# Fitting a nanobody to a basic face of ribonuclease P protein component 4

A surface rich in lysine and arginine poses two problems at once: its charged tips need water or polar partners, while the long hydrocarbon stems beneath them invite nonpolar packing. This largely helical site on archaeal ribonuclease P protein component 4 mixes such residues with methionines and tyrosines.

Target sequence: MKSLSNTKKALERIEYLFDQAKQNFKDNKELSSRYVQMVRKIAMKYKVRLNKDQKMSFCKNCNSYLMKGTNSTVRIHNKMIVLRCNKCGFVRKFGLSKSFNTK

Starting nanobody: QVQLAETGGGLVQPGGARTLSCAASESLSRFLTVGWYRQAPGKPRELVAEIIDPAFIDYGDSLKGRFTISRDNAANTVNLQMNNLAPEDTALYYCNADSMRGGEFYDYWGQGTQVTVSS

Folding the sequences together gives this model.
């Protein structure tokens, strides 16, 4: 299923789509959210693991692109990073580790 | 509820061309991706082409630019133009679309249309 070519193409498309979501999140929230949905679909379909920074860039519930300090709140509580989407209120937690895995 | 119907399959001579069409029962604009997969006997299903609207078209690695996918929003169809067909292109070709609801992805598949390239 996962080939080197398909995975490399998926990673490149994910990077582009995140950039497009970021560029549109203020002026066209609906389009920005559609780009986030596409990122999530591509990651799932091609089994691409998103890193922590990428996972923190969108709301898992409403698919809004999240910009820290603008439409999301990030704080530290009990050695966890707590991310809150200010649009829908969904909360997601991450460990403080700087690495999600070691290969 | 969503229905995808493929047409255009059949027997083709080597080097020939064929266009497959997929009609959807709902507007194509509701889907995140639309595209075509194929499955030859004894082989896994593989991507032929997909449109990840609005930005990308993705093609399977083995097609070498012989296939072109297009979207006709007025006709509400997804079309696959296949050129320079070879026996290895013999397969059951499936229309596929997907959407996201409440954080989950849903795939929709047609029944498939057979393309057979004579040797």
């Amino acid at each position: 299923m996962k080939s080197l070519s398909n995975t490399k193409k998926a990673l490149e498309r994910i990077e582009y789509l995140f950039d497009q979501a970021k560029q549109n999140f203020k002026d066209n929230k609906e389009l920005s959210s559609r780009y986030v949905q596409m990122v999530r679909k591509i990651a799932m379909k091609y089994k691409v693991r998103l890193n922590k920074d990428q996972k923190m860039s969108f709301c898992k519930n409403c698919n809004s692109y999240l910009m820290k300090g603008t439409n999301s709140t990030v704080r530290i509580h009990n050695k966890m990073i707590v991310l809150r989407c200010n649009k829908c209120g969904f909360v997601r937690k991450f460990g403080l580790s700087k690495s999600f895995n070691t290969k | 509820q969503v229905q995808l119907a493929e047409t255009g399959g059949g027997l083709v001579q080597p080097g020939g061309a064929r266009t497959l069409s997929c009609a959807a029962s709902e507007s194509l604009s509701r889907f995140l991706t639309v595209g075509w997969y194929r499955q030859a006997p004894g082989k896994p299903r593989e991507l032929v082409a997909e449109i990840i609207d609005p930005a990308f078209i993705d093609y399977g690695d083995s097609l070498k630019g012989r296939f072109t996918i297009s979207r006709d929003n007025a006709a509400n169809t997804v079309n696959l133009q296949m050129n320079n067909l070879a026996p290895e292109d013999t397969a059951l070709y499936y229309c596929n679309a997907d959407s996201m609801r409440g954080g989950e992805f849903y795939d929709y598949w047609g029944q498939g249309t057979q393309v057979t390239v004579s040797s």

All structures and binding effects here are computed, not measured, and may be mistaken. Each round mutates the parent, the best design so far. Numbering is sequential along each chain, not an antibody scheme, and residues belong to the nanobody unless marked as the target's.

## Round 1: F31M, M100A, R101E

Next to the starting design, this variant is predicted to bind worse. In the parent, the F31 backbone hydrogen-bonds to target R34, M100 in CDR3 lies against target Q37 and R40, and R101 has no stable contact. Alanine probably gives up that packing, but the variant cannot be placed reliably, so its contacts are unknown.

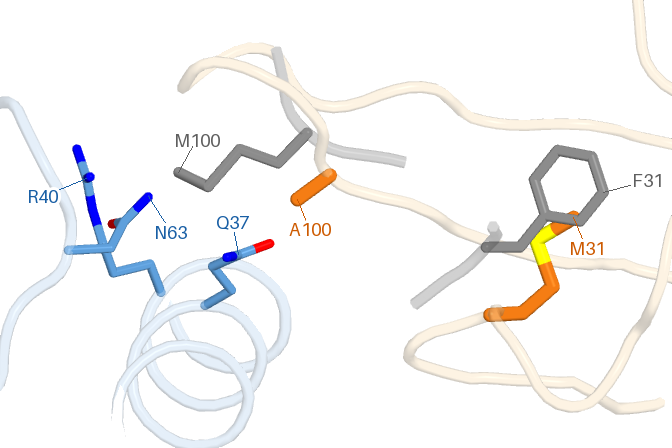
M100A and F31M with target Q37, R40 and N63; old side chains are gray, new ones orange and target residues blue. The close-ups each come from a single predicted structure, whose polar contacts are dashed; the discussion ignores those that don't recur across predictions.

## Round 2: D53E, D98S, F105L

The modelled interface of this variant binds less well. D53 touches target M38, D98 forms a salt bridge with target K41, and F105 covers target R40, K41 and M44. No dependable pose emerges. Removing a charge and an aromatic ring around the same lysine is a plausible cause.

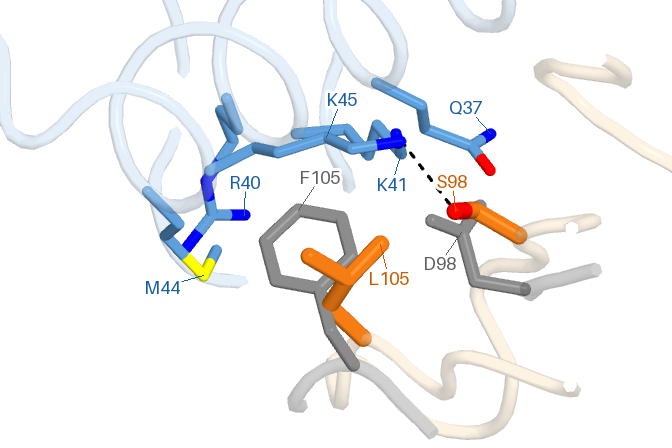
F105L and D98S with target R40, K41, M44 and K45.

## Round 3: L32F, F56V, F105Y

By prediction, these mutations likely diminish binding. All three alter packing residues: L32 against target R34 and Q37, F56 against target R13, and F105 against the patch around target M44. The variant's placement is uncertain, and the effects of a larger side chain, a smaller one and an added hydroxyl cannot be separated.

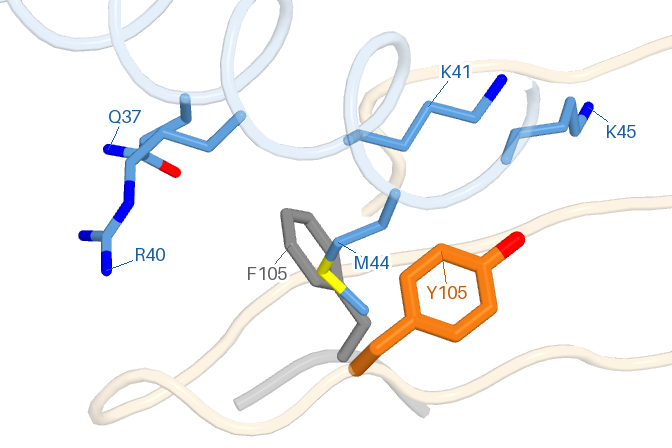
F105Y with target R40, K41 and M44.

## Round 4: E50Q, Y59I, D98N

Built from the same parent, this variant is the weaker predicted binder. E50 pairs with target K45 and hydrogen-bonds to target Y46, D98 pairs with target K41, and Y59 has no lasting contact. Amides keep the acids' shapes without their charge, which suggests that charge matters here, although there is no trustworthy pose to confirm it.

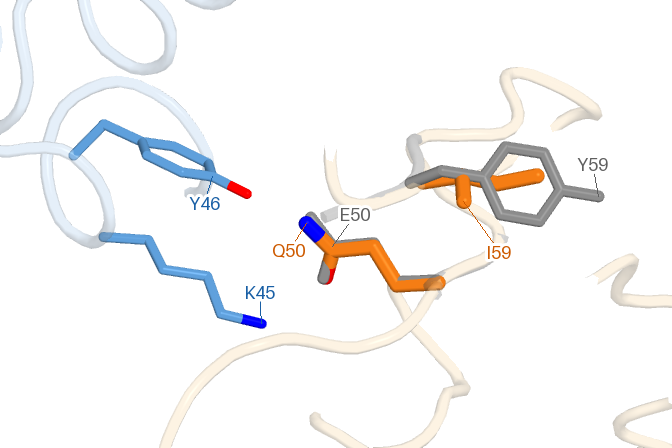
E50Q and Y59I laid onto the parent's pose, with target K45 and Y46.

## Round 5: I52S, D53E, M100Y

This variant is expected to bind more strongly than the parent. Y100 keeps methionine's packing against target Q37, reaches target N63 and hydrogen-bonds to target R40. A ring with a polar tip may suit this polar patch.

In CDR2, I52 rested on target I42, whereas S52 only grazes target M38. Position 53 exchanges packing on that methionine for a backbone hydrogen bond to target R34, and D58 loses its bond to target Y46. No single mutation can take the credit, and all three carry forward.

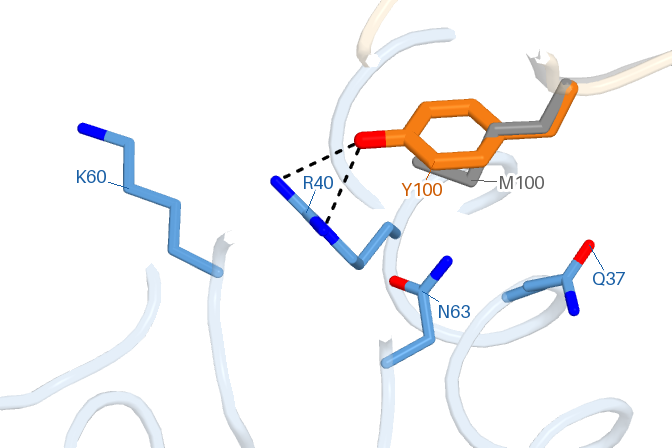
M100Y with target Q37, R40, K60 and N63.

## Round 6: L32H, F56Y, D58E

The computed outcome is a large loss. In the new parent, L32 lies against target R34, Q37 and K41, F56 against target R13, Y16 and L17, and D58 pairs with target R13. Making two packing residues more polar may be costly, but the variant has no reliable pose to inspect.

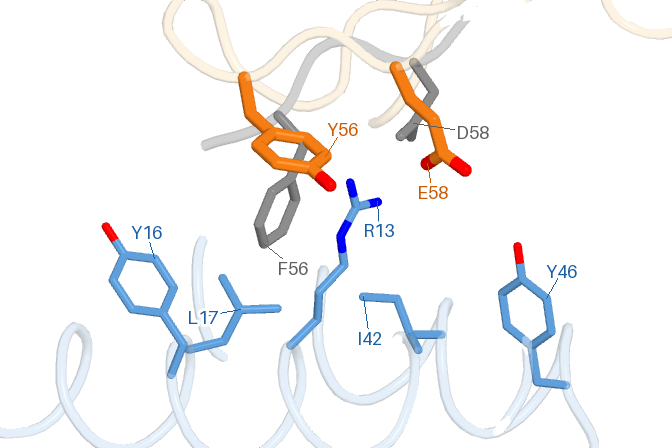
F56Y and D58E laid onto the parent's pose, with target R13, Y16, L17 and Y46.

## Round 7: S29R, T33I, D58L

Compared with the parent, this variant is predicted to bind better. L58 gives up the salt bridge to target R13 and packs against target K9 and Y46, whose stem and ring plausibly suit leucine. Meanwhile E50 takes up target R13 and gains a hydrogen bond to target Y46, and framework Y37 gains one to target K45.

In CDR1, R29 turns a glancing contact with target R34 into a backbone hydrogen bond. I33 loses threonine's bond to target K41 and only brushes target K41, I42 and K45. Y100 also loses its bond to target R40. The gain belongs to the set, which becomes the parent.

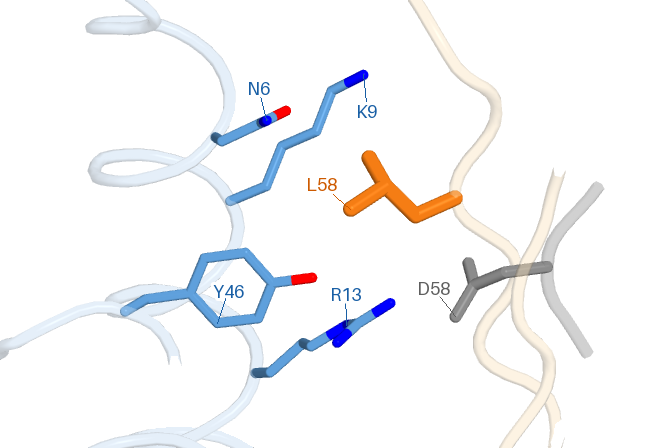
D58L with target N6, K9, R13 and Y46.

## Round 8: R30K, F31I, F56M

For this variant, the computed interface is weaker. K30 brushes target R34, where R30 had no stable contact. I31 keeps the backbone bond to that arginine, and M56 meets target R13, Y16 and L17 just as phenylalanine did. These nearly unchanged contacts do not explain the loss.

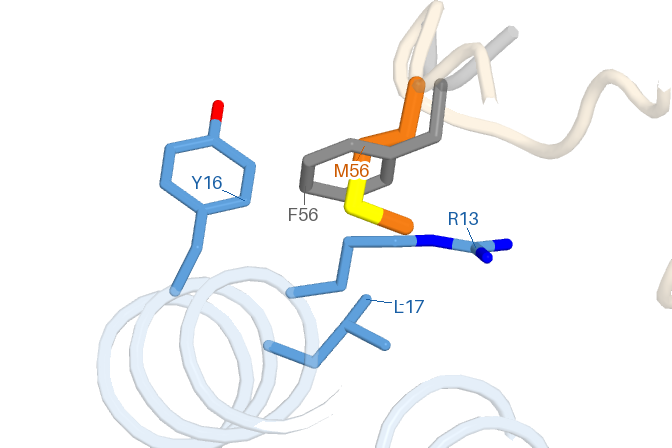
F56M with target R13, Y16 and L17.

## Round 9: R29E, E53I, F56W

According to the model, these mutations likely leave binding about the same. E29 retains the bond to target R34 despite the charge reversal, as a backbone contact can. I53 trades a salt bridge with target R34 for packing on target M38 and a backbone bond to target R13. W56 keeps target R13 but leaves target Y16 and L17 for target K9. Gains and losses may cancel, and the parent stays.

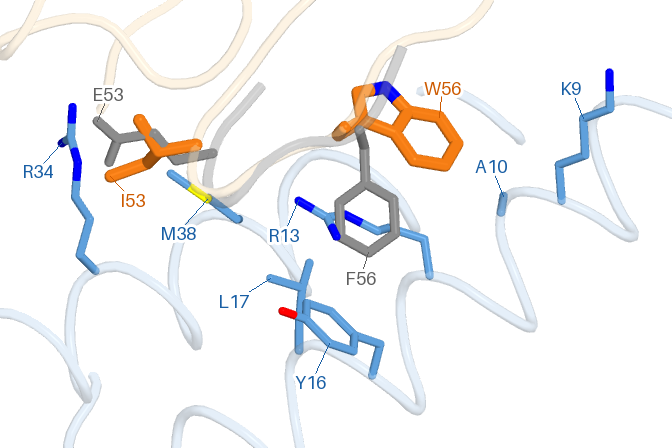
F56W and E53I with target K9, R13, Y16, L17, R34 and M38.

## Round 10: L32Q, E50W, F56D

This variant is by far a weaker predicted binder than its parent. E50 bridges target R13 and K45 and bonds to target Y46, a network that bulky, neutral tryptophan is unlikely to preserve. The other mutations put polar groups where L32 meets target M38 and F56 meets target L17. Without a credible pose, all three remain suspects.

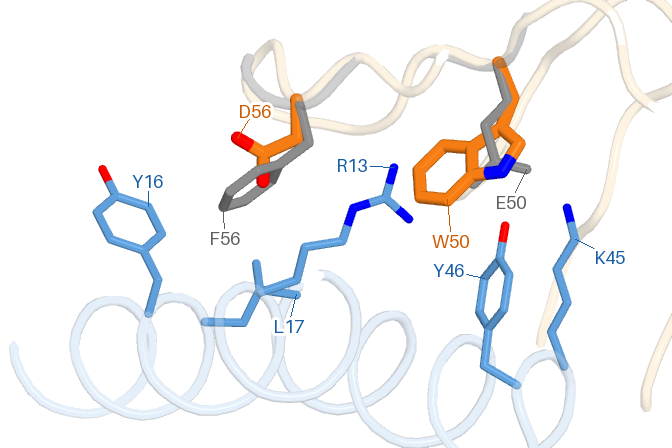
F56D and E50W laid onto the parent's pose, with target R13, L17, K45 and Y46.

## Round 11: D98T, Y100F, F105V

This variant is expected to bind much less strongly than the parent. CDR3 loses an acid paired with target K41, the hydroxyl of the ring beside target Q37 and N63, and the ring covering target R40, K41 and M44. The pose is unresolved, but as in round 2, changing D98 and F105 together accompanies a loss.

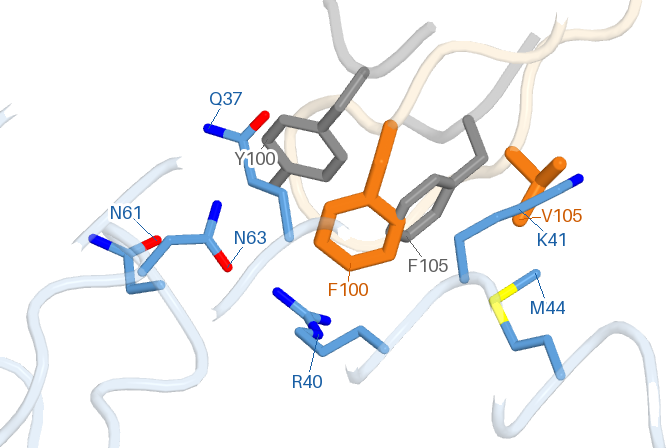
Y100F and F105V laid onto the parent's pose, with target Q37, R40, K41, M44 and N63.

## Round 12: E53L, F56G, L58I

The predicted result for target engagement is a loss. L53 replaces the salt bridge to target R34 with a backbone bond. G56 gives up the ring's packing and scarcely reaches target R13, while I58 still meets target K9 and Y46. E50 also loses its salt bridge to target R13, so two missing charge pairs may contribute.

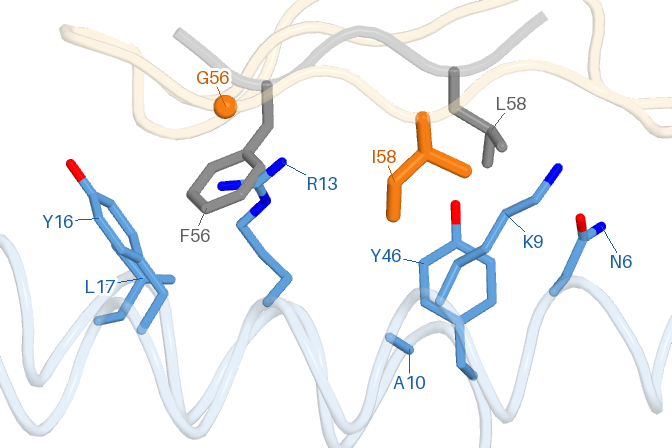
L58I and F56G with target K9, R13, Y16, L17 and Y46.

## Round 13: R30Q, I33D, E50Q

Beside the parent, this variant is modelled to bind far worse. R30 has no stable contact to lose, and I33 lightly touches target K41, I42 and K45. Q50 removes the charge shared by target R13 and K45, while D33 may be costly to bury despite nearby lysines. Both are inferences, since the variant finds no convincing placement.

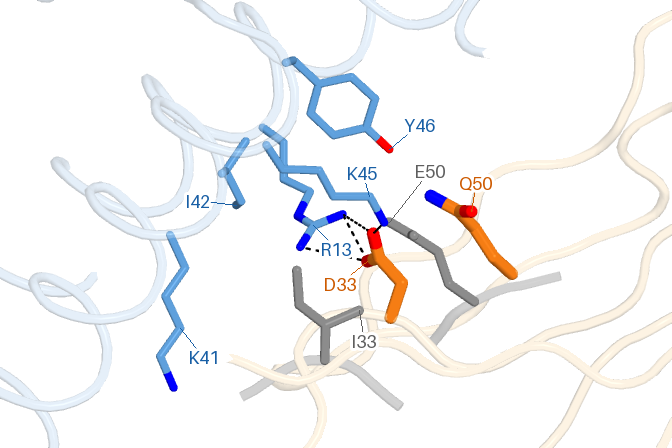
E50Q and I33D with target R13, K41, I42, K45 and Y46.

## Round 14: F31H, P54E, L58V

This variant's predicted interface binds much more weakly. In the parent, the F31 backbone bonds to target R34, P54 rests on target Y16, and L58 meets target K9 and Y46. Replacing proline may loosen CDR2, and valine may lack leucine's reach, but the new contacts cannot be established.

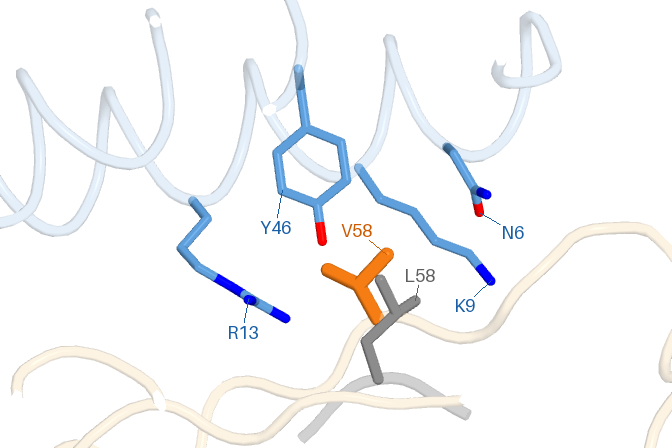
L58V with target N6, K9, R13 and Y46.

## Round 15: L32N, I57V, D98Q

The model indicates that these mutations likely diminish binding sharply. I57 makes no consistent contact, so suspicion falls on the others. Asparagine is a polar substitute for leucine against target R34, Q37 and M38, and glutamine cannot form a salt bridge with target K41. The pose is too uncertain to say more.

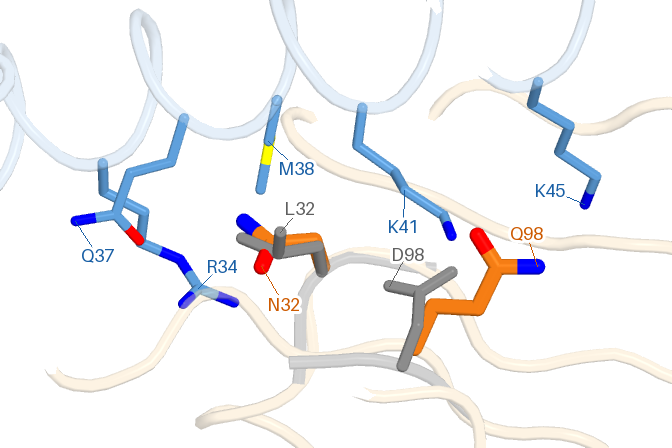
L32N and D98Q laid onto the parent's pose, with target R34, Q37, M38 and K41.

## Round 16: F56G

Built from the round 7 parent, this variant is the stronger predicted binder. The ring's packing on target R13, Y16 and L17 disappears, and glycine makes no stable contact. Its neighbours gain instead: P54 reaches target L17, and A55 packs against target R13 and L17. Glycine's small size or backbone freedom probably lets CDR2 settle against the helix.

F56G carries forward. Because round 12 adds only E53L and L58I to this mutation, its loss points to one or both of those.

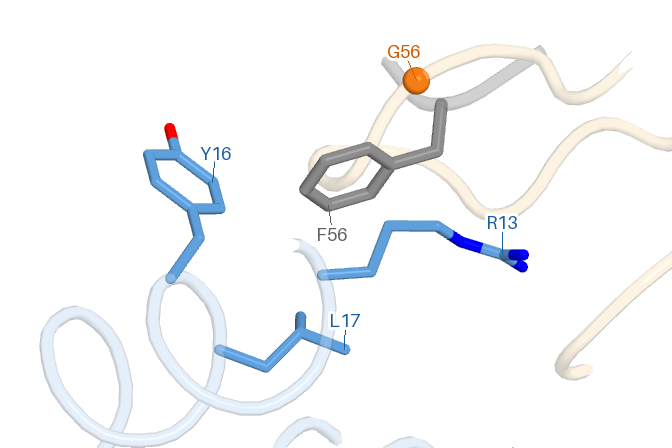
F56G with target R13, Y16 and L17.

## Round 17: F31M

This variant is predicted to bind about as strongly as the parent. M31 keeps the backbone hydrogen bond to target R34, which needs no aromatic ring. R30 gains a backbone bond to the same arginine and D98 a salt bridge to target K45, without evident benefit. The mutation is not kept.

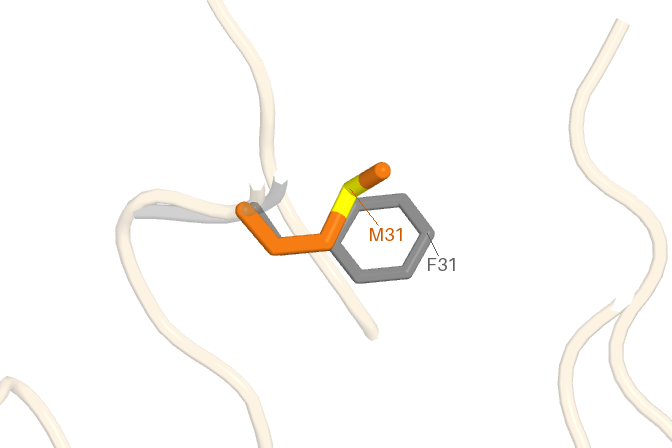
F31M, with no target residue close enough to be drawn.

## The resulting design

The best design comes from round 16 and carries S29R, T33I, I52S, D53E, F56G, D58L and M100Y. It is predicted to bind far better than the starting nanobody, with moderate confidence in the modelled interface.

Final sequence: QVQLAETGGGLVQPGGARTLSCAASESLRRFLIVGWYRQAPGKPRELVAEISEPAGILYGDSLKGRFTISRDNAANTVNLQMNNLAPEDTALYYCNADSYRGGEFYDYWGQGTQVTVSS

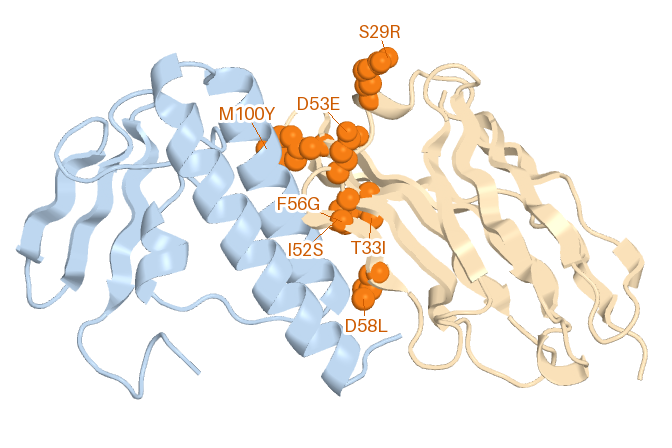
The final complex, with the target pale blue, the nanobody pale orange and side chains that differ from the start as orange spheres.

## What this target wants

The predictions favor acids at particular positions. E50 bridges target R13 and K45 and bonds to target Y46, while D107 pairs with target K41 and D98 packs against it. Every variant replacing E50 or D98 fares worse, though always alongside other mutations. Hydrogen bonds surround this core: S52 to target R13, Y37 to target K45, D61 to target S3, and the backbones of positions 29 and 31 to target R34. Those two positions tolerate some side-chain variation.

Elsewhere, the predictions favor nonpolar packing, even against charged residues. Leucine suits position 32, against target R34, Q37 and M38, and position 58, against target K9, R13 and Y46. Aromatic rings serve CDR3, with Y100 at target Q37 and N63 and F105 across target R40, K41 and M44. Glycine at 56, the only gain traced to a single mutation, appears to let P54 and A55 pack around target L17.

The changes to avoid, on evidence from combined mutations, are neutralizing E50 or D98, making position 32 polar, shrinking F105, and replacing P54 or L58. A side chain with many contacts is not necessarily worth keeping if the loop can fit better without it.